Researcher: The target is a bacterial hotdog fold thioesterase: MIDPQIEAQLRADAYARALGANIEAIEPGYSRVSLVVTPDMLNFHGITHGGVVFSLADIAFAAAGNSHGQTAVALNVNISFTNATGAGAHLVAEAREVNLGRATGLYEIVVTEREGGQLIAQCLATVYRKREYFGRGV

The starting binder is a nanobody: EVQLVESGGGVVQPGGSLRLSCAASGFTIKYADMAWYRQAAGIERELIASIKIFDRISYVDSVKGRFTISRDNSENTMYLQMNSLRAEDTGLYYCARFTNVKKTDIYWGQGTLVTVSS

This is the structural model for those sequences.
């Protein structure tokens, strides 16, 4: 269980709100975020825009990477898109911490379609951990 | 349509072993949150083991060290290996799938009976 003040700040993600993403769980080094794909989120092929899938993964990644109280920003993200989805799809991004160091953290993020459990995208991503903590310097 | 079919239950002596299977269809088990529950006569179903995404596994204390949850993604099947069985392990064993963290959206199998008796 993470510090409630930290959790509240992580859940106040303005971009997650604008996208319509639901932050379902945040735990030390873990997060789960979901999104229902709307017609406005489709690309010119009529499938879910890769940017939407990436955004969902990134929101999960950021929540997990900042879950320890030390602030962290994205350093690198590699994403592979494995299957397409369309409007009405219920996407779930889950992030787990693979390794945590003093200056960096390594995370795996998996995006799946909820009903069928199909893999939509997979990420390996690194945060840079700043010398700052939530609740300081505000 | 999500379907869970348990098998492998039966009658066994104390100290014996059984392997339960839960064949899943309508979803991919690899990324699902899955669990085994058991129900003794007159008692509510109790969670005994779970396996979540990233192979996050947990057990209740009463089965830890004796039971092993696993899954075979190629067969879309979850297992419960039960060793060193005791009389108190008697009951109906249910396979479950959760689609949310609050466990309010649960798919159940029909259950398989395990009887441990002398």
């Amino acid at each position: 269980m993470i510090d409630p003040q930290i959790e509240a700040q992580l859940r106040a993600d303005a971009y997650a709100r604008a996208l319509g993403a639901n932050i379902e769980a945040i735990e030390p080094g873990y997060s789960r975020v979901s999104l229902v794909v709307t017609p406005d989120m489709l690309n010119f092929h009529g499938i879910t825009h890769g940017g939407v899938v990436f955004s969902l993964a990134d929101i999960a990644f950021a929540a997990a990477g900042n879950s320890h109280g030390q602030t962290a920003v994205a350093l690198n993200v590699n994403i592979s898109f494995t299957n397409a989805t369309g409007a009405g799809a219920h996407l779930v991004a889950e992030a787990r911490e693979v390794n945590l160091g003093r200056a960096t953290g390594l995370y795996e993020i998996v995006v799946t379609e909820r009903e069928g459990g199909q893999l939509i995208a997979q990420c390996l991503a690194t945060v840079y951990r700043k010398r700052e903590y939530f609740g300081r310097g505000v | 349509e999500v379907q869970l079919v348990e098998s492998g239950g039966g009658v066994v002596q104390p100290g014996g072993s059984l392997r339960l299977s839960c064949a899943a269809s309508g979803f991919t088990i690899k990324y699902a949150d899955m669990a085994w529950y058991r129900q003794a006569a007159g008692i509510e179903r109790e969670l005994i083991a779970s396996i979540k995404i990233f192979d996050r596994i947990s057990y209740v204390d009463s089965v830890k060290g004796r039971f092993t949850i696993s899954r075979d993604n190629s067969e879309n099947t979850m297992y419960l290996q039960m060793n060193s069985l005791r009389a108190e392990d008697t009951g109906l064993y249910y396979c479950a799938r959760f689609t949310n963290v609050k466990k309010t959206d649960i798919y159940w199998g029909q259950g398989t009976l395990v009887t441990v008796s002398s």

Where do they meet?

Modeller: The site spans target strands carrying Y30, R32, E94 to R96, E108, V110 and T112, and a loop running from R114 to L119. The binder's CDR1 lies against the loop and the neighbouring strand, CDR2 covers the strands, and CDR3 holds the loop around target R114 and E115. Numbering is sequential along each chain, with no antibody scheme. All structures and binding effects here come from computation rather than measurement.

Researcher: Binder T99, in CDR3, hydrogen-bonds through its backbone to target R32 and R114 and rests against R114. How well does the nanobody bind after T99L?

Modeller: Far less well, by prediction. The mutant has no reliable placement on the target, so there are no contacts to explain the loss.

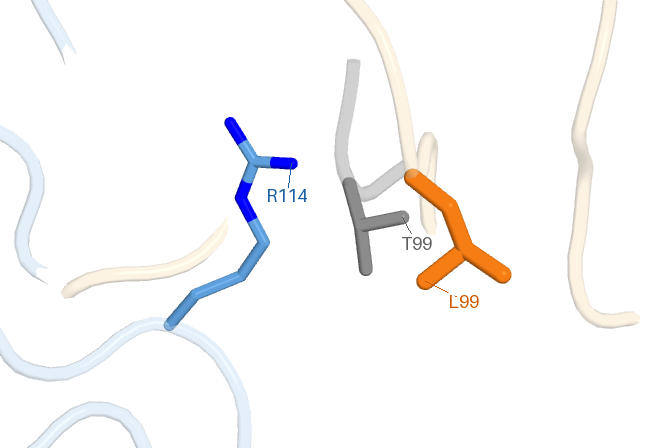
T99L is overlaid on the earlier pose near target R114, with the old side chain gray, the new one orange and the target blue. The close-ups each come from a single predicted structure, whose polar contacts are dashed; some don't hold up in repeat predictions, and the text doesn't count them.

Researcher: Is T99N, at that same contact with the target arginines, worse than the incumbent, our best design so far?

Modeller: Yes, it is predicted to be worse. Asparagine is polar like threonine, yet no dependable pose emerges, which suggests that polarity alone is not enough here.

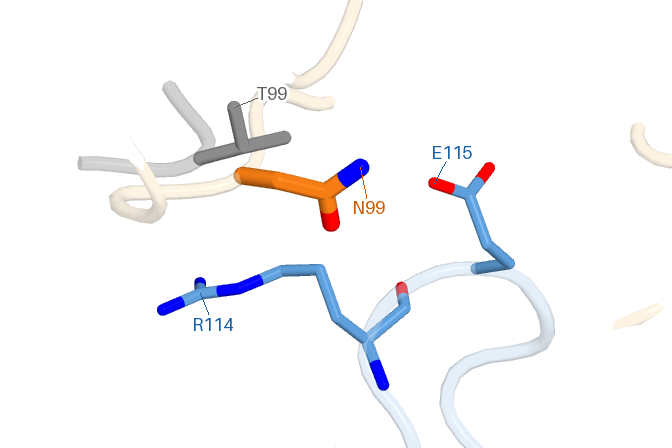
T99N is shown beside target R114 and E115.

Researcher: In CDR1, T28 hydrogen-bonds to the backbone of target G116 and lies against G117. Is binding up, down or flat after T28W?

Modeller: Sharply down in the prediction, with no settled pose. A bulky indole probably cannot fit where the two backbones approach so closely.

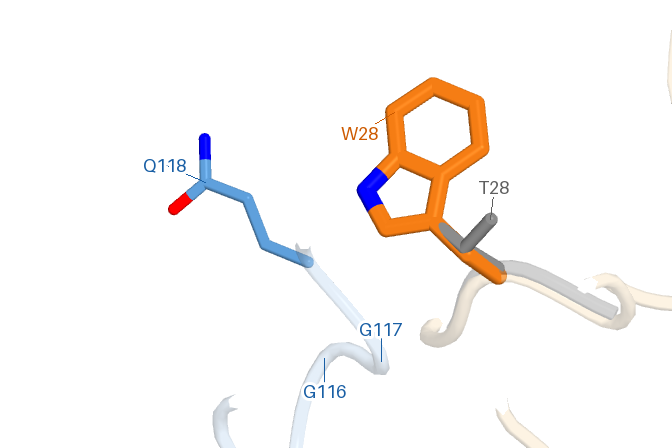
T28W is overlaid on the earlier pose by target G116, G117 and Q118.

Researcher: N100 in CDR3 only grazes target R32. How does the binder fare with N100D?

Modeller: It is expected to bind better, and this mutant becomes the incumbent. The aspartate just brushes target R32 and R114. With no salt bridge evident, the likely benefit is a general attraction between its negative charge and those arginines.

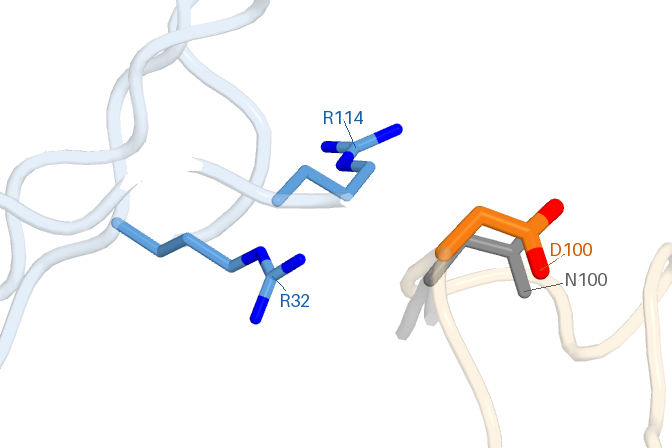
N100D is shown with target R32 and R114.

Researcher: F27 in CDR1 sits against target G116. Does F27L bind worse than the incumbent?

Modeller: No, it is modelled as better, so F27L is carried forward with N100D. Leucine touches the same glycine. A smaller side chain may settle more easily beside the loop, though the contacts themselves show no difference.

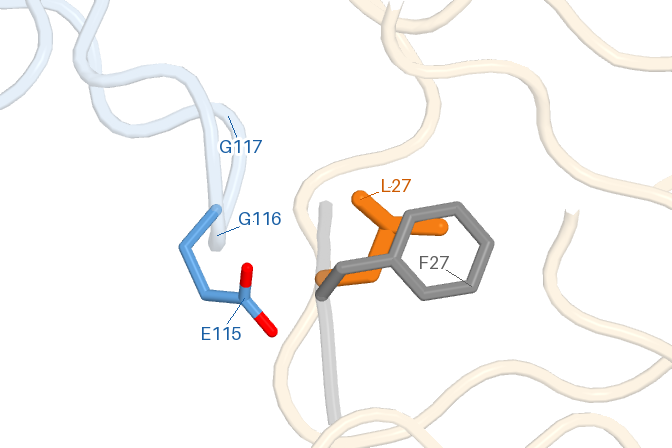
F27L is shown against target E115, G116 and G117.

Researcher: Y31, also in CDR1, covers target V110, T112 and L119. Up, down or flat after Y31S?

Modeller: Predicted binding is far down, and the nanobody's placement becomes uncertain. Serine is presumably too small and polar to cover this largely nonpolar patch.

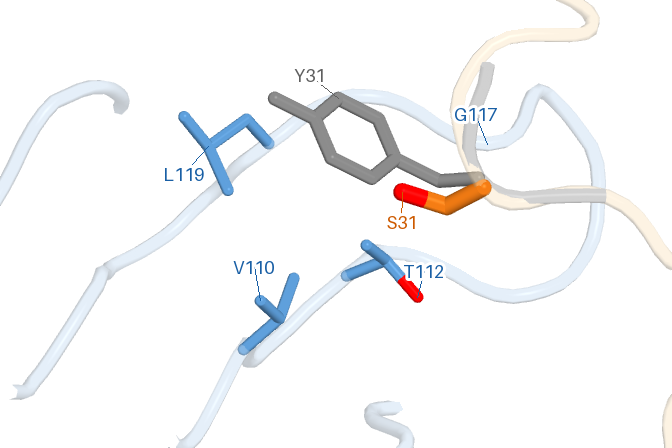
Y31S is overlaid on the earlier pose by target V110, T112 and L119.

Researcher: Binder T99 still bonds to both target arginines and leans on R114. What does T99Q do to binding?

Modeller: It is computed to weaken it greatly. Glutamine makes only a glancing contact with target R114, and the backbone hydrogen bonds are gone. The long polar side chain may shift CDR3 out of bonding position.

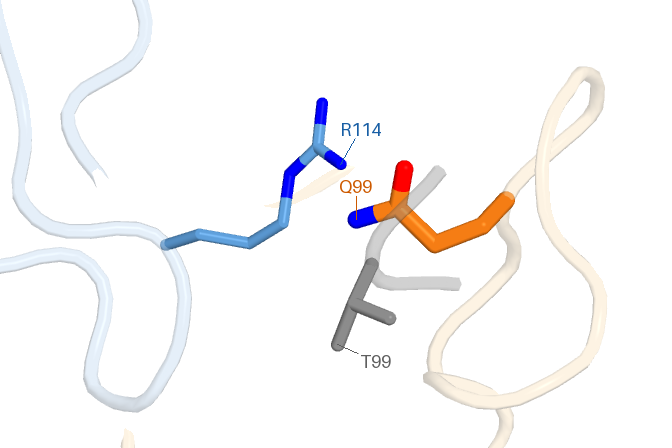
T99Q is shown near target R114, with the old binder overlaid on the new pose.

Researcher: K103 in CDR3 has no lasting contact with the target. Is K103G worse than the incumbent?

Modeller: No, the two are predicted to be about equal. Glycine makes no lasting contact either, so this side chain seems to contribute little. The incumbent keeps K103.

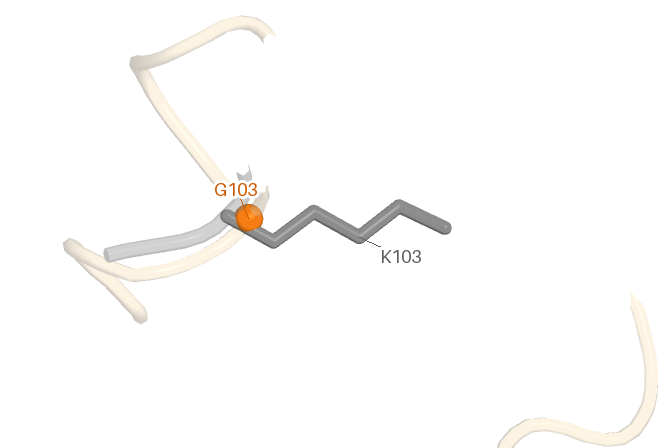
K103G is shown with no target residue near enough to draw.

Researcher: Y31W puts a larger ring where the binder's tyrosine meets target V110, T112 and L119. Does binding rise, fall or hold?

Modeller: It falls steeply in the model, leaving no trustworthy pose. Since serine also fares badly, the patch appears to need tyrosine's particular size and shape.

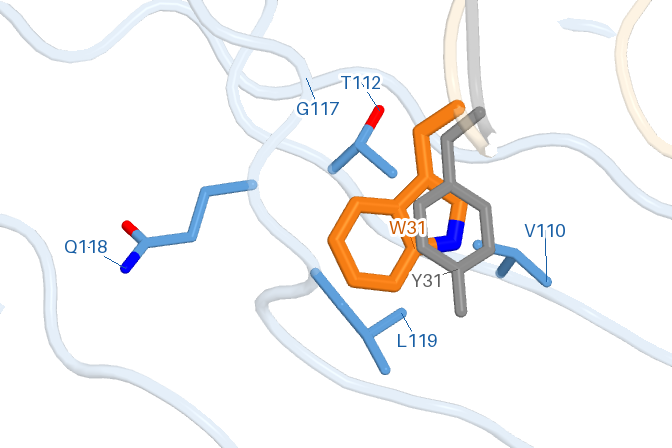
Y31W is overlaid on the earlier pose by target V110, T112 and L119.

Researcher: T28Q/Y31L changes both the binder residue bonded to target G116 and the ring on that patch. How well does this mutant bind?

Modeller: Much less well, the prediction says, and without a clear pose. Leucine may cover the patch poorly, or glutamine may disturb the backbone pairing, but their effects cannot be separated.

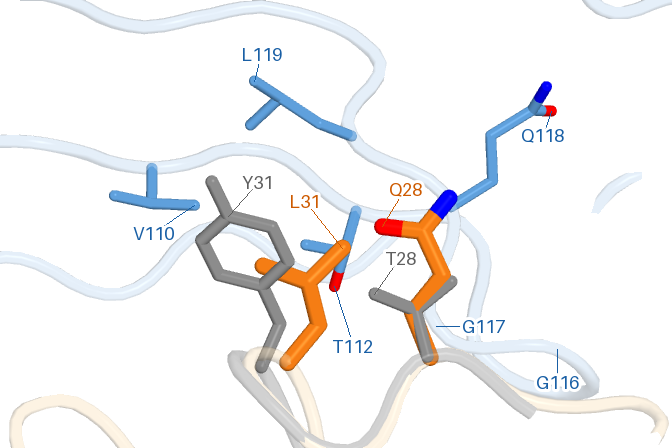
T28Q/Y31L is overlaid on the earlier pose by target V110, T112, G116, G117 and L119.

Researcher: Y31E/Y107N replaces that same ring along with CDR3's Y107, which hydrogen-bonds to target E115. Is it worse than the incumbent?

Modeller: Yes, far worse by prediction, with no convincing placement. A carboxylate probably suits target V110 and L119 badly, although the loss of binder Y107 could also contribute.

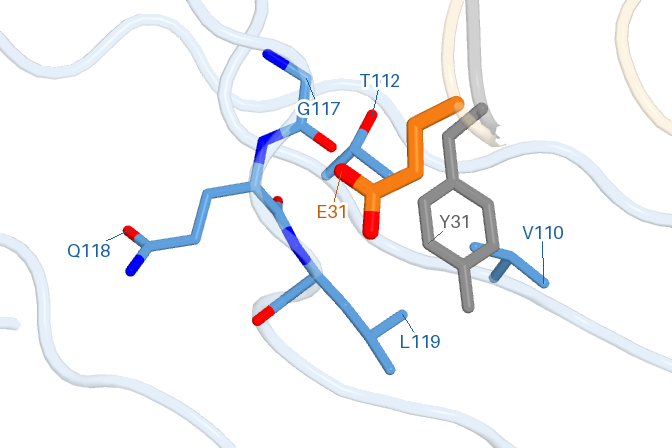
Y31E is overlaid on the earlier pose by target V110, T112 and L119.

Researcher: R97 in CDR3 hydrogen-bonds to the backbone of target R114 and E115. Up, down or flat with R97K?

Modeller: Computed binding is down by a wide margin. Lysine keeps those bonds, but binder T99 loses its backbone bond to target R32, and binder R56 ends up near that same positively charged residue. Arginine's broad guanidinium group may hold the nanobody in an alignment that lysine cannot maintain.

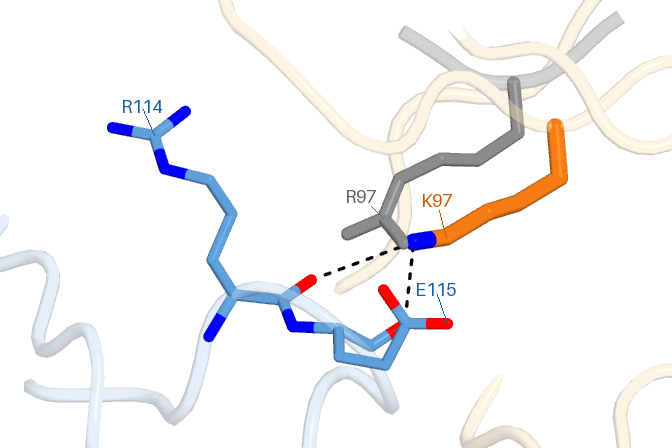
R97K is shown with target R114 and E115.

Researcher: F54 in CDR2 nestles among target Y30, E94, A95, R96, E108 and V110. How is binding after F54E?

Modeller: It is expected to be far weaker, and no reliable pose remains. The substitution removes a broad packing surface and probably brings a negative charge against target E94 and E108.

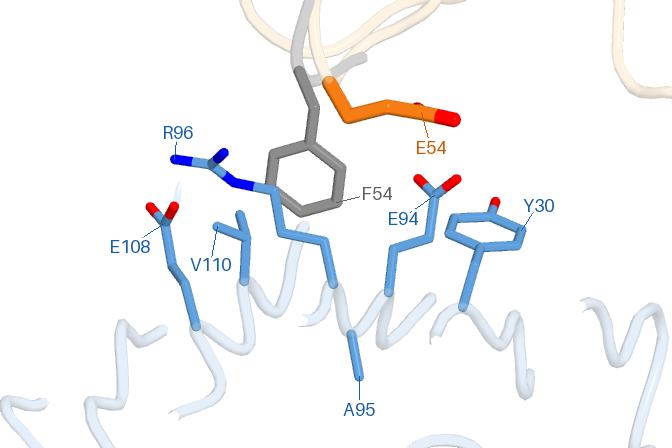
F54E is overlaid on the earlier pose among target Y30, E94, A95, R96, E108 and V110.

Researcher: Take T99L with F27L/N100D now in place, again replacing the threonine bonded to target R32 and R114. Is it worse than the incumbent?

Modeller: No, here it is predicted to be better, and it is kept. Leucine preserves the backbone bonds and the packing against target R114, while binder Y107 gains packing against target E115. The same substitution is very damaging in the starting design, so its effect depends on the background. Neighbouring D100 may steady CDR3, though F27L could matter too.

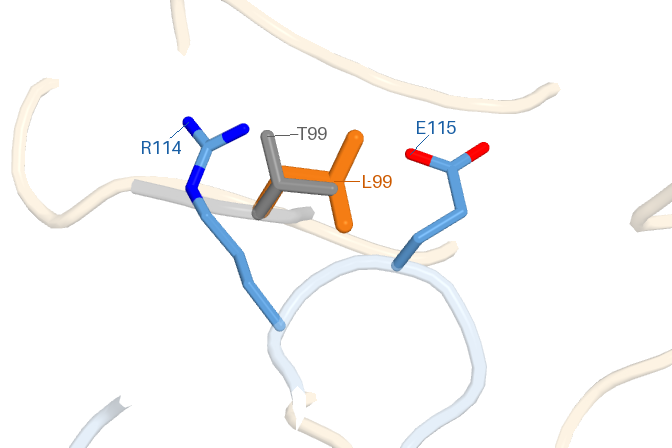
T99L is shown beside target R114 and E115.

Researcher: I53 in CDR2 touches target E94 and V110. Up, down or flat after I53H?

Modeller: Far down, as modelled. Yet histidine retains both contacts and adds a hydrogen bond to target E94. Binder D33 also regains a salt bridge to target R32 seen in the starting design, and binder V101 meets target E24. These contacts do not explain the loss; perhaps the ring fits awkwardly.

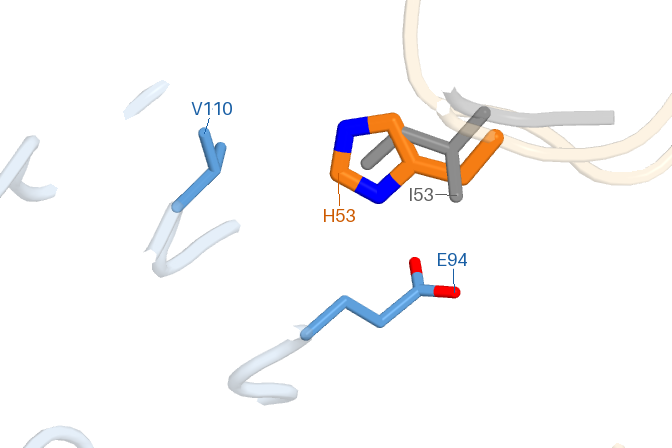
I53H is shown with target E94 and V110.

Researcher: And how well does it bind when I53V shortens the side chain facing those two residues?

Modeller: About as well as before, by prediction, so I53 stays. Valine touches target E94 but no longer V110. Binder Y31 gains contact with target G117, and the bridge from binder D33 to target R32 returns, which may compensate.

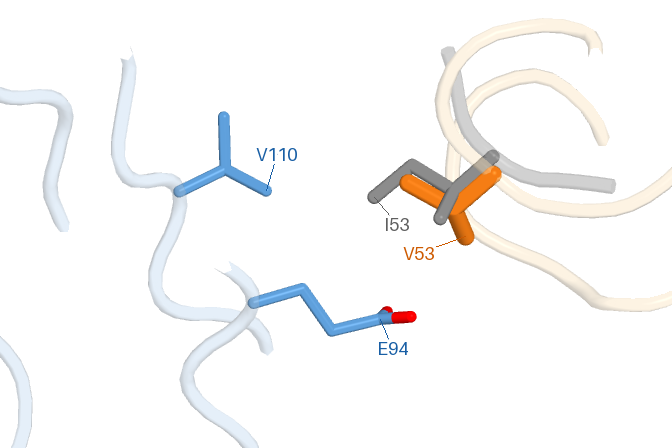
I53V is shown with target E94 and V110.

Researcher: I53T/Y107R changes that isoleucine and the CDR3 tyrosine that bonds to and rests against target E115. Is this mutant worse than the incumbent?

Modeller: No, its computed binding is better, and both substitutions are kept. T53 touches and hydrogen-bonds to target E94, while R107 forms a salt bridge with target E115. The binder's framework residue V2 also reaches that glutamate, and binder R56 switches its salt bridge from target E27 to E94. Both new side chains plausibly suit their acidic partners, but neither can be credited alone.

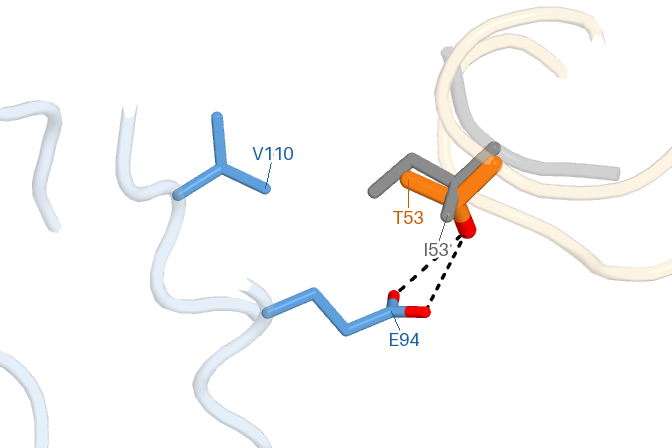
I53T is shown with target E94 and V110.

Researcher: F54Y adds a hydroxyl to the binder ring lying among target Y30, E94, A95, R96, E108 and V110. Up, down or flat?

Modeller: Down, according to the prediction, so F54 stays. Tyrosine hydrogen-bonds to the backbone of target E94 and E108 but loses contact with A95 and V110. The new bonds apparently do not repay the lost nonpolar packing.

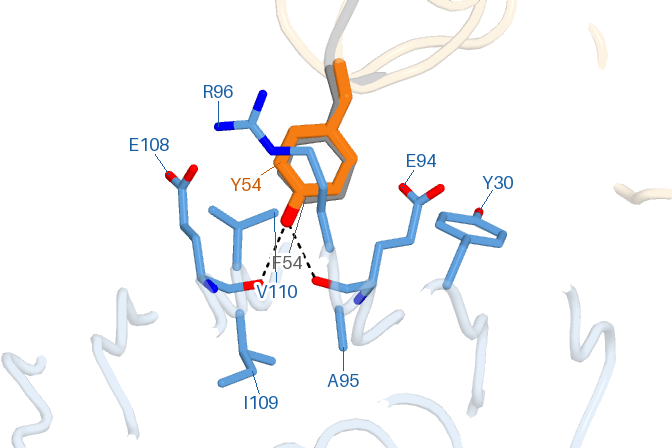
F54Y is shown among target Y30, E94, A95, R96, E108 and V110.

Researcher: Which design ranks highest overall?

Modeller: The one carrying F27L/I53T/T99L/N100D/Y107R: EVQLVESGGGVVQPGGSLRLSCAASGLTIKYADMAWYRQAAGIERELIASIKTFDRISYVDSVKGRFTISRDNSENTMYLQMNSLRAEDTGLYYCARFLDVKKTDIRWGQGTLVTVSS

It is predicted to bind far better than the start, and its interface is modelled with confidence.

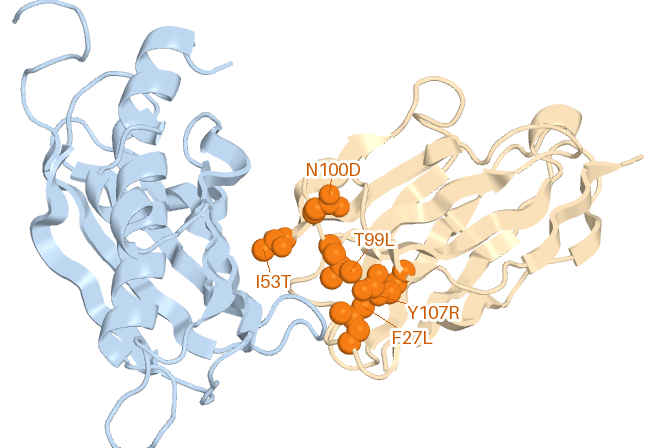
The whole final complex is shown with the target pale blue, the binder pale orange and the side chains that differ from the start as orange spheres.

Researcher: What does this target want from a binder?

Modeller: The predictions favor two closely fitted aromatic rings: binder Y31 over target V110, T112 and L119, and binder F54 on the strands around target A95 and V110. They also favor a close hold on the target loop, with a compact T28 pairing backbones with target G116, leucine beside it at binder position 27, and R97 bonding to the backbone of target R114 and E115.

Around that core, they favor complementary charge. Binder D33, D100 and D105 lie toward target R32 and R114, while binder R56 and R107 pair with target E94 and E115. Binder position 53 suits a compact, beta-branched residue, though the support for T53 and R107 applies only to the pair. Leucine at binder position 99 helps only in the background carrying F27L/N100D.

On the binder, the predictions argue against replacing Y31, adding charge or a hydroxyl at 54, placing tryptophan at 28 or histidine at 53, putting an amide side chain at 99, and treating lysine as a stand-in for R97.